# A nanobody against a family 2 glycosyltransferase

The target was a glycosyltransferase family 2 protein from Eubacteriales bacteria, or possibly one domain of it. The site was a largely helical surface, bordered by loops, where hydrophobic and charged side chains lay close together.

Target sequence: MKPLISVIVPIYKVEKYLAICVDSLLRQSYGNLEVILVDDGSPDECPAICDKYQNKDNRIKVIHKKNGGLSDARNVGLDIAQGEYVAFVDSDDFVDEDYIYKLYNALQQNRTSIAVCGSNMCDSG

Starting nanobody sequence: QVQLQESGGGLVQAGGSLRLSCAASGNSFILLYVGWYRQAPGKEREFVAAITWSDITFYADSVKGRFTISRDNAKNTVYLQMNSLKPEDTAVYYCASLAGRYWGQGTQVTVSS

Here is the predicted structure of the unmutated complex.
Amino acid sequence: MKPLISVIVPIYKVEKYLAICVDSLLRQSYGNLEVILVDDGSPDECPAICDKYQNKDNRIKVIHKKNGGLSDARNVGLDIAQGEYVAFVDSDDFVDEDYIYKLYNALQQNRTSIAVCGSNMCDSG
Amino acid sequence: QVQLQESGGGLVQAGGSLRLSCAASGNSFILLYVGWYRQAPGKEREFVAAITWSDITFYADSVKGRFTISRDNAKNTVYLQMNSLKPEDTAVYYCASLAGRYWGQGTQVTVSS
């Protein structure tokens, strides 16, 4: 049985990329996920997009908060995360289908419970 | 290599219908977000419609209720069904992946009054 992994996605002014990011997470080969979308008071379409995803997949949890910056949004996500492991994914990125599976394997070998992925995959074009 | 190939454009009378197709090939993420954009002569390219991997759809206000975007994953193809066409819909229609990261060559749609 694979443990629950929480993926925290802080969101601010990324309406162009948000759906791409979220869908890359929902299609992961590692299925036992909660995807925590932290809307940091985004003034664009991001809040509505988050709500559409919450209605579409029960692994999505959405928090709408007043703008407080990246670190604050990550902390808010951490406060509600229920996973045995936690990962952070930037909302302007997307990830390969086996990304979480690879992170899980790395965490098992290094015995850590937190992973952060900074990536240029989505924006490197 | 990522490739997007539009088809289905043409000449149609006002009130008529056309279906555009966008065939995609390349990598596994090209279909995460596929959209249609259009550009009329002398105007800026504008958003028309998009569909996500999760089948969430977005439409420009000017086309809501008349255009429908859909997808056939078995064929790696995204469709734009255009009904109740108006002369102001006349433009070159472009398929784009990943919110404009990759573009097709465009297909002309001309709506006569």

Residues are numbered sequentially along each chain, without an antibody numbering scheme. All structures and binding effects described here were computed, and none was measured in a laboratory.

In the starting model, the binder's CDR1 loop covered target I20, R27 and F94, and CDR3 added L98 against target I20 and F94. CDR2 hydrogen-bonded to target D23 and K56, while its W53 lay against target D23, L26 and R27. Every mutation below was made in the binder, on the best design so far.

## CDR1 and the neighboring loops

The mutant L32V/A99L was predicted to bind far worse than the start, and no reliable complex could be modelled. L32 had nestled among target I20, D23, S24, R27 and F94, whereas A99 in CDR3 only grazed target K16 and I20. Valine may have been too short or leucine too bulky, but the two were not tested apart.

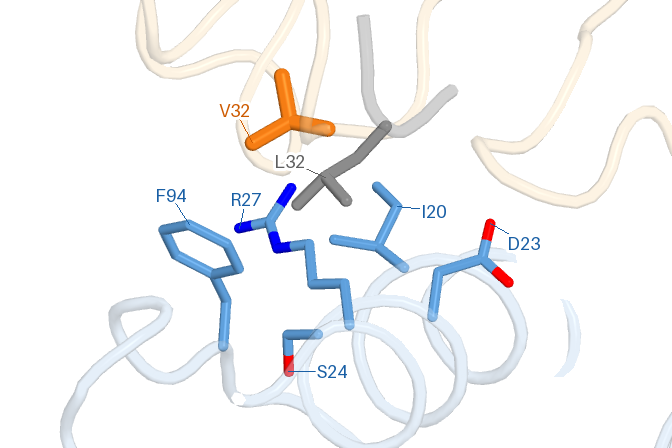
L32V, with the old side chain in gray, the new one in orange and target I20, D23, S24, R27 and F94 in blue. In every panel, a dashed line is a polar contact in that particular model; only those that persist from model to model count as bonds in the text.

For S28Y/I56Q, the predicted effect was strongly negative, again without a dependable binding mode. S28 in CDR1 had made a backbone hydrogen bond to target R27, and I56 in CDR2 had rested against target K52 and Y53. A polar glutamine was plausibly a poor substitute there, though the large tyrosine may also have interfered.

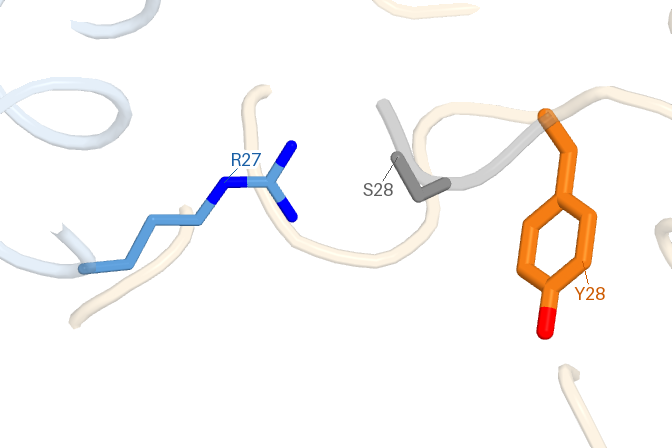
S28Y near target R27, with the mutant superimposed on the earlier design's pose.

## CDR2 beside target A19

T52A/D55G was predicted to diminish binding greatly, leaving the nanobody's placement uncertain. T52 had lain against target A19, and D55 had only brushed target K56. Both side chains shrank, and glycine also allowed the backbone more freedom.

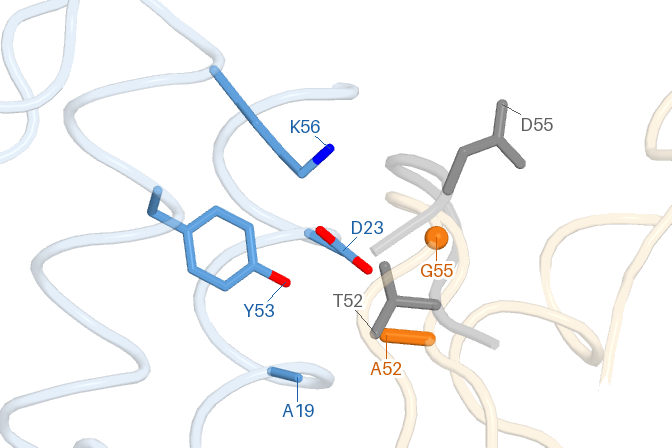
T52A and D55G with target A19, D23, Y53 and K56.

T52A alone was predicted to bind better and became the best design so far. Alanine made only light contact with target A19, D23 and Y53, but binder S54 gained a hydrogen bond to target Y53, and binder F58 reached target A19. The smaller residue probably let CDR2 settle more closely. The comparison also implicated D55G in the preceding loss, perhaps through a loosened loop.

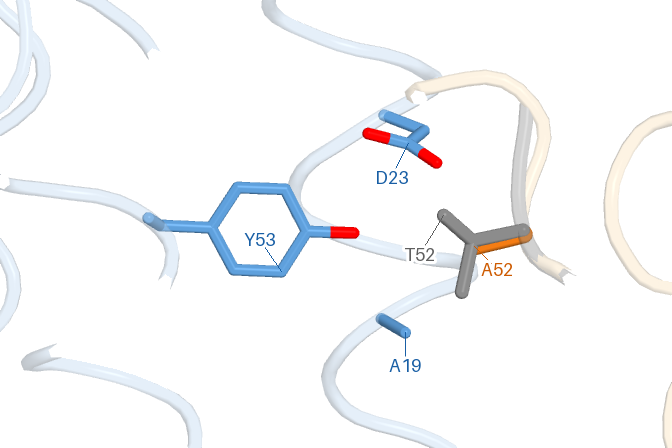
T52A with target A19, D23 and Y53.

## Around target I20 and F94

The CDR3 mutant A99Y/R101N was predicted to be very harmful and gave no convincing complex. A99 had only skimmed target K16 and I20, as R101 had target F94 and D123. Such slight contacts explained little, although tyrosine may have needed more room than was available.

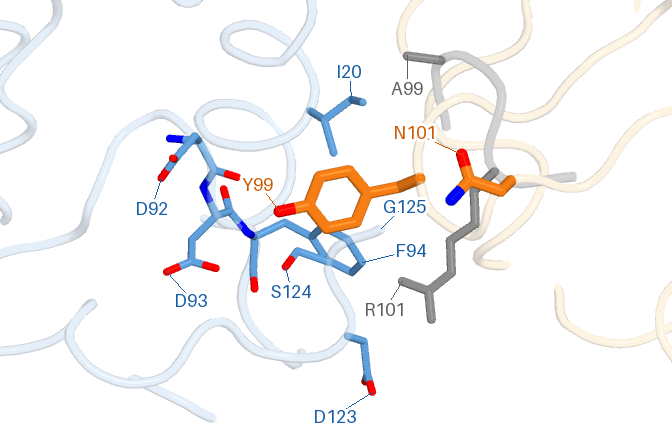
A99Y and R101N superimposed on the earlier pose, near target I20, D92, D93, F94 and D123.

With L32K, the nanobody was predicted to bind much worse, and its position could no longer be assigned with confidence. The mutation put a positive charge where leucine had fitted between hydrophobic target I20 and F94, next to the positive target R27. This spot evidently favored a nonpolar side chain.

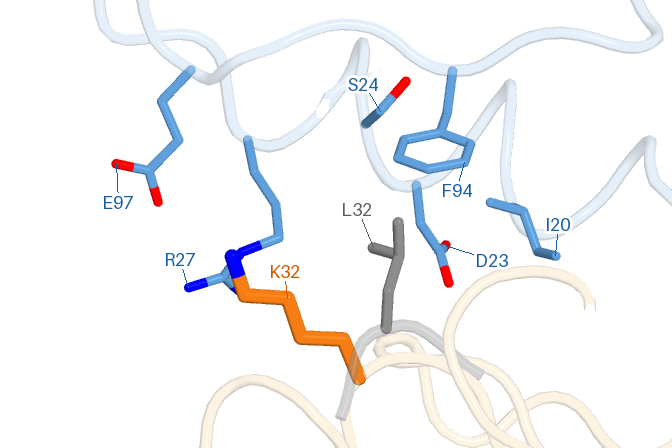
L32K with target I20, D23, S24, R27, F94 and E97.

## Between target D23 and K56

S54Y/T57E in CDR2 had a large negative predicted effect. S54 had hydrogen-bonded to target D23, Y53 and K56. Tyrosine gave up those bonds, leaning on target K56 and D57 and bonding to the latter, while binder position 57 stayed in marginal contact with target K52. Binder L32 also lost target F94, and binder L98 lost target I20, suggesting that the whole nanobody had shifted.

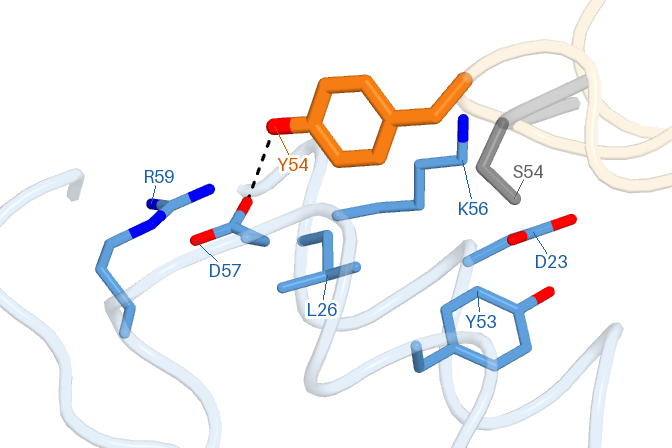
S54Y with target D23, L26, Y53, K56, D57 and R59.

S28E/S54T was predicted to diminish binding sharply. Threonine kept the bonds to target D23 and K56, but touched target Y53 without bonding to it. Glutamate lost the backbone bond to target R27 and brought a negative charge close to target E97, while binder L32 slipped off target R27. Either charge repulsion or threonine's extra methyl group could have contributed.

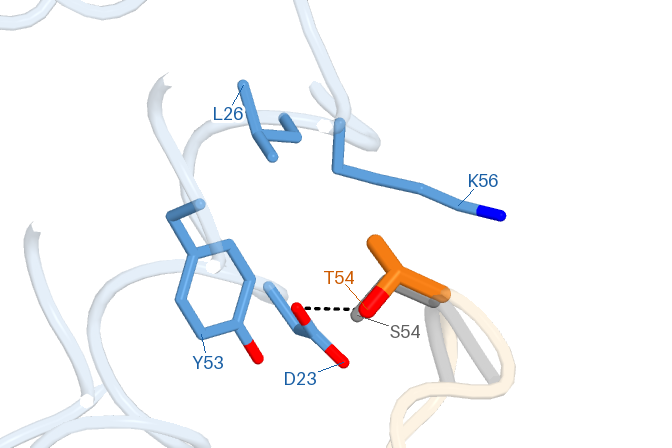
S54T with target D23, L26, Y53 and K56.

## Target R27, D96 and the adjoining helix

F29N/V34I in CDR1 was predicted to boost binding, and both mutations were carried forward. Phenylalanine had lain against target R27, F94 and D96. Asparagine kept the F94 contact and hydrogen-bonded to both charged residues, a natural role for an amide that can donate and accept. The gain came despite lost bonds from binder S28 to target R27 and from binder S54 to target Y53. Binder position 34 had no lasting target contact before or after, though an indirect contribution remained possible.

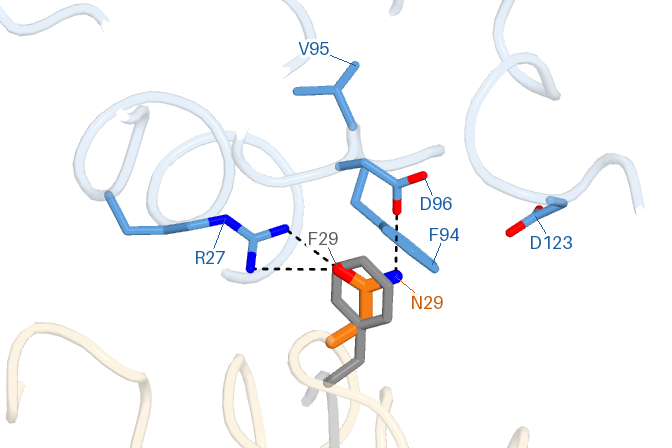
F29N with target R27, F94, V95, D96 and D123.

S54N was predicted to bind far worse, with no trustworthy arrangement of the two proteins. Serine had bonded to target D23 and K56. Asparagine can form hydrogen bonds too, so its greater size or different geometry was the likely problem.

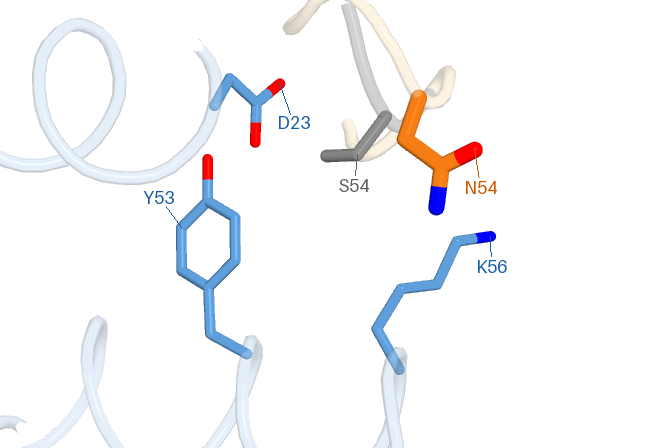
S54N superimposed on the earlier pose, with target D23, Y53 and K56.

The predicted effect of Y33R in CDR1 was severely negative, and the model settled on no credible complex. Tyrosine had covered target A19 and I20, whose nonpolar side chains offered little to compensate for burying arginine's charge.

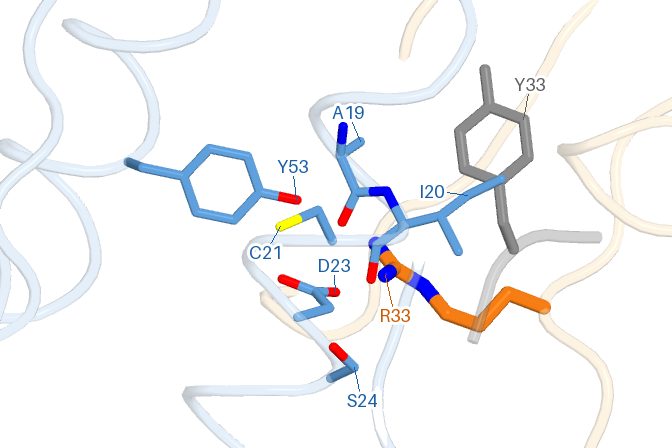
Y33R superimposed on the earlier pose, with target A19, I20, C21, D23, S24 and Y53.

S54T/L98H was predicted to be highly harmful and also left the binding mode unresolved. It altered both the serine bonded to target D23 and K56 and the leucine against target I20 and F94. Histidine was a more polar partner for that hydrophobic pair, but threonine could also have been responsible.

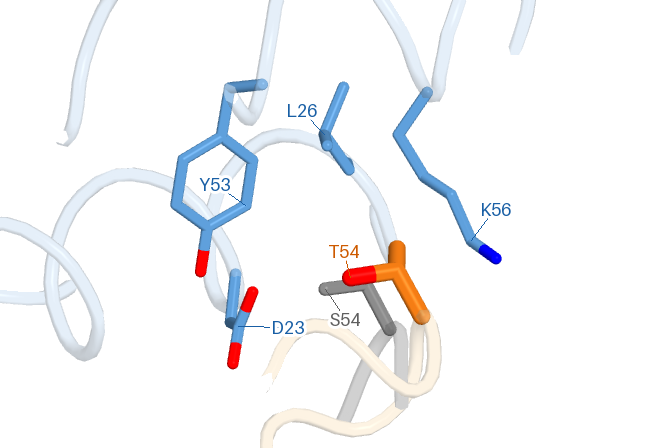
S54T with target D23, L26, Y53 and K56.

N29W was predicted to bind worse. Tryptophan rested on target F94 and D96 but lost asparagine's hydrogen bonds to target R27 and D96. Binder L32 also lost touch with target R27, although binder S54 regained its bond to target Y53. Polar pairing seemed to be worth more at this position than a large ring.

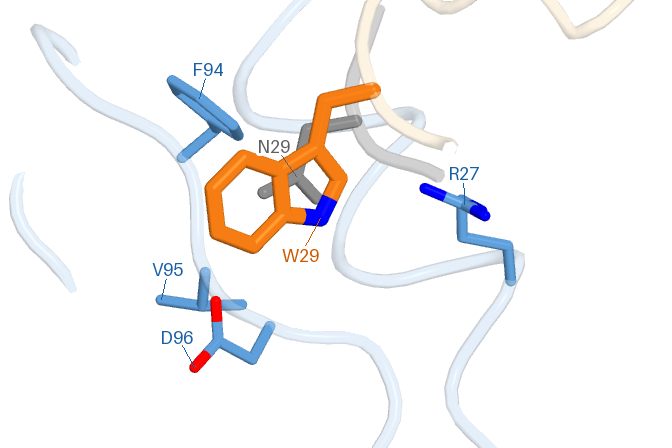
N29W with target R27, F94, V95 and D96.

## From target I20 to K52

Y33L/T57E was predicted to be helpful and became the best design so far. Leucine kept the contact with target I20 and gave up target A19, while binder A99 came to rest against target Y17. Glutamate, like threonine, made only glancing contact with target K52. A smaller hydrophobic residue may have let CDR3 approach, and the negative charge may have suited the nearby lysine, but neither effect was isolated.

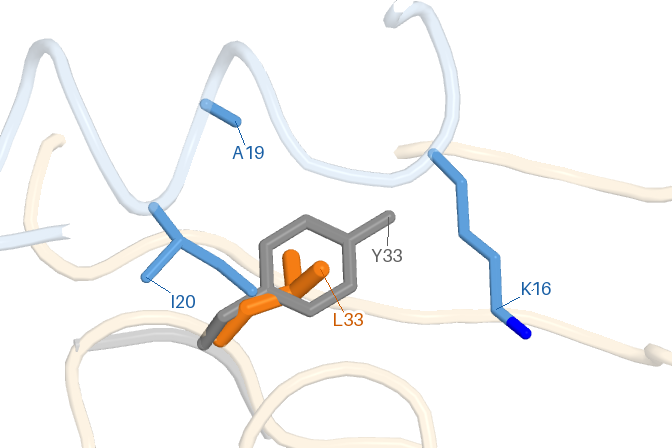
Y33L with target K16, A19 and I20.

Predicted binding was much worse for I56L/F58Y in CDR2. Leucine touched target K52, Y53 and K56, just as isoleucine had. Tyrosine kept phenylalanine's contact with target A19 but lost target I49. The added hydroxyl may have been unwelcome there, though these modest contact changes did not fully explain so large an effect.

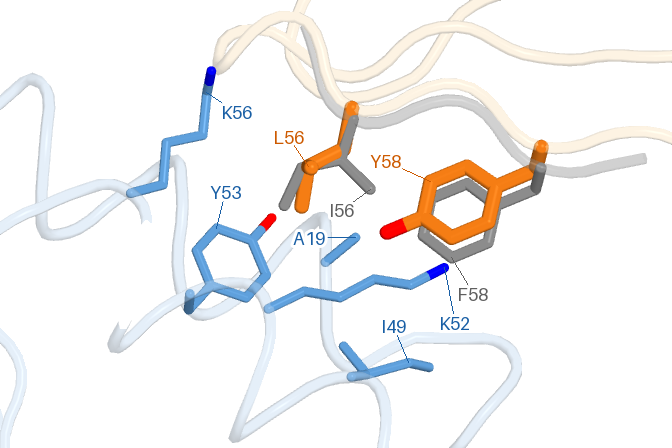
I56L and F58Y with target A19, I49, K52, Y53 and K56.

A52Y/L98V was predicted to diminish binding drastically, and no well-defined complex emerged. Alanine had sat just within reach of target A19, D23 and Y53, where even threonine had been less favorable, so tyrosine probably crowded the site. Valine may also have fallen short of target I20 and F94, which L98 had reached.

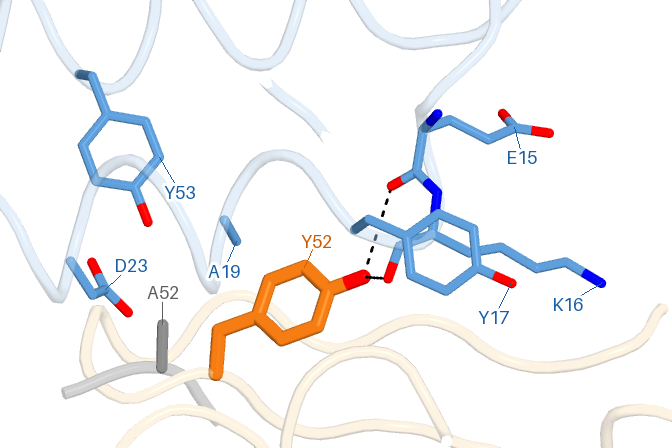
A52Y with target E15, K16, Y17, A19, D23 and Y53.

For N29F/E57T, which restored two starting residues, the predicted effect was negative. Phenylalanine lay against target F94, V95 and D96, without asparagine's bonds to target R27 and D96. New backbone hydrogen bonds, from T57 to target K52 and from binder S28 to target R27, did not compensate. The result agreed with a preference for asparagine at position 29, although losing the glutamate may have mattered too.

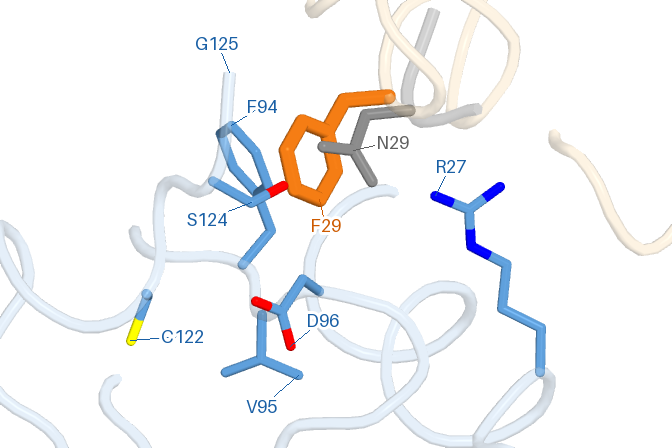
N29F with target R27, F94, V95 and D96.

L33I/I56S was predicted to bind far worse, with no secure placement on the target. L33 had touched target I20, and I56 had spanned target K52, Y53 and K56. Serine offered much less nonpolar surface, and isoleucine's branching near the backbone may have fitted poorly at position 33.

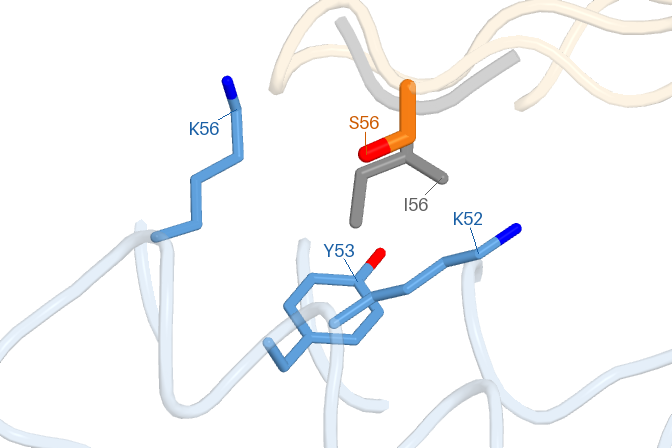
I56S superimposed on the earlier pose, with target K52, Y53 and K56.

## The interface as a whole

The best design overall carried F29N, Y33L, V34I, T52A and T57E. It was predicted to bind far better than the start, and its interface was modelled with confidence.

Final sequence: QVQLQESGGGLVQAGGSLRLSCAASGNSNILLLIGWYRQAPGKEREFVAAIAWSDIEFYADSVKGRFTISRDNAKNTVYLQMNSLKPEDTAVYYCASLAGRYWGQGTQVTVSS

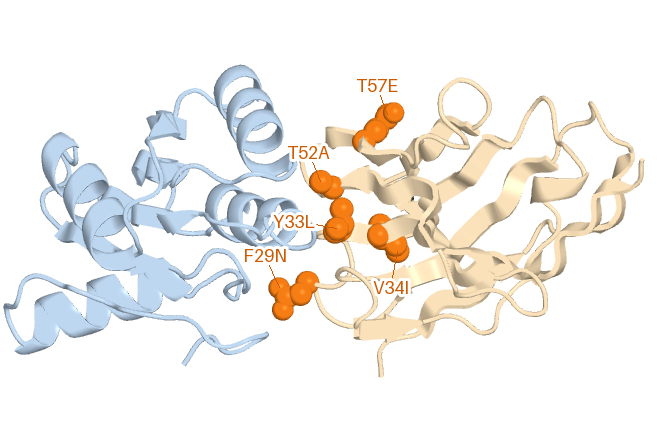
The final complex, with the target in pale blue, the binder in pale orange and the side chains that differ from the start as orange spheres.

The predictions favored a hydrophobic center, with binder L32, L33 and L98 around target I20, and L32 and L98 also meeting target F94. Binder I56 against target K52, Y53 and K56, and binder F58 against target A19 and I49, formed a second nonpolar area. Binder W53 held target D23, L26 and R27, but was never varied.

Polar contacts were favored where the side chain fitted closely: a small serine at binder position 54 for target D23, Y53 and K56, and an asparagine at 29 for target R27 and D96. In the final model, binder S28 also bonded to target E97. Alanine was preferred at binder position 52, and D55 appeared worth keeping despite its slight contact.

In the binder, the predictions argued against positive charge at 32 or 33, anything larger than serine at 54 and aromatic rings at 29. On weaker evidence from paired mutations, they also discouraged bulk at 52 or 99, polar residues at 56 or 98, and a negative charge at 28 beside target E97.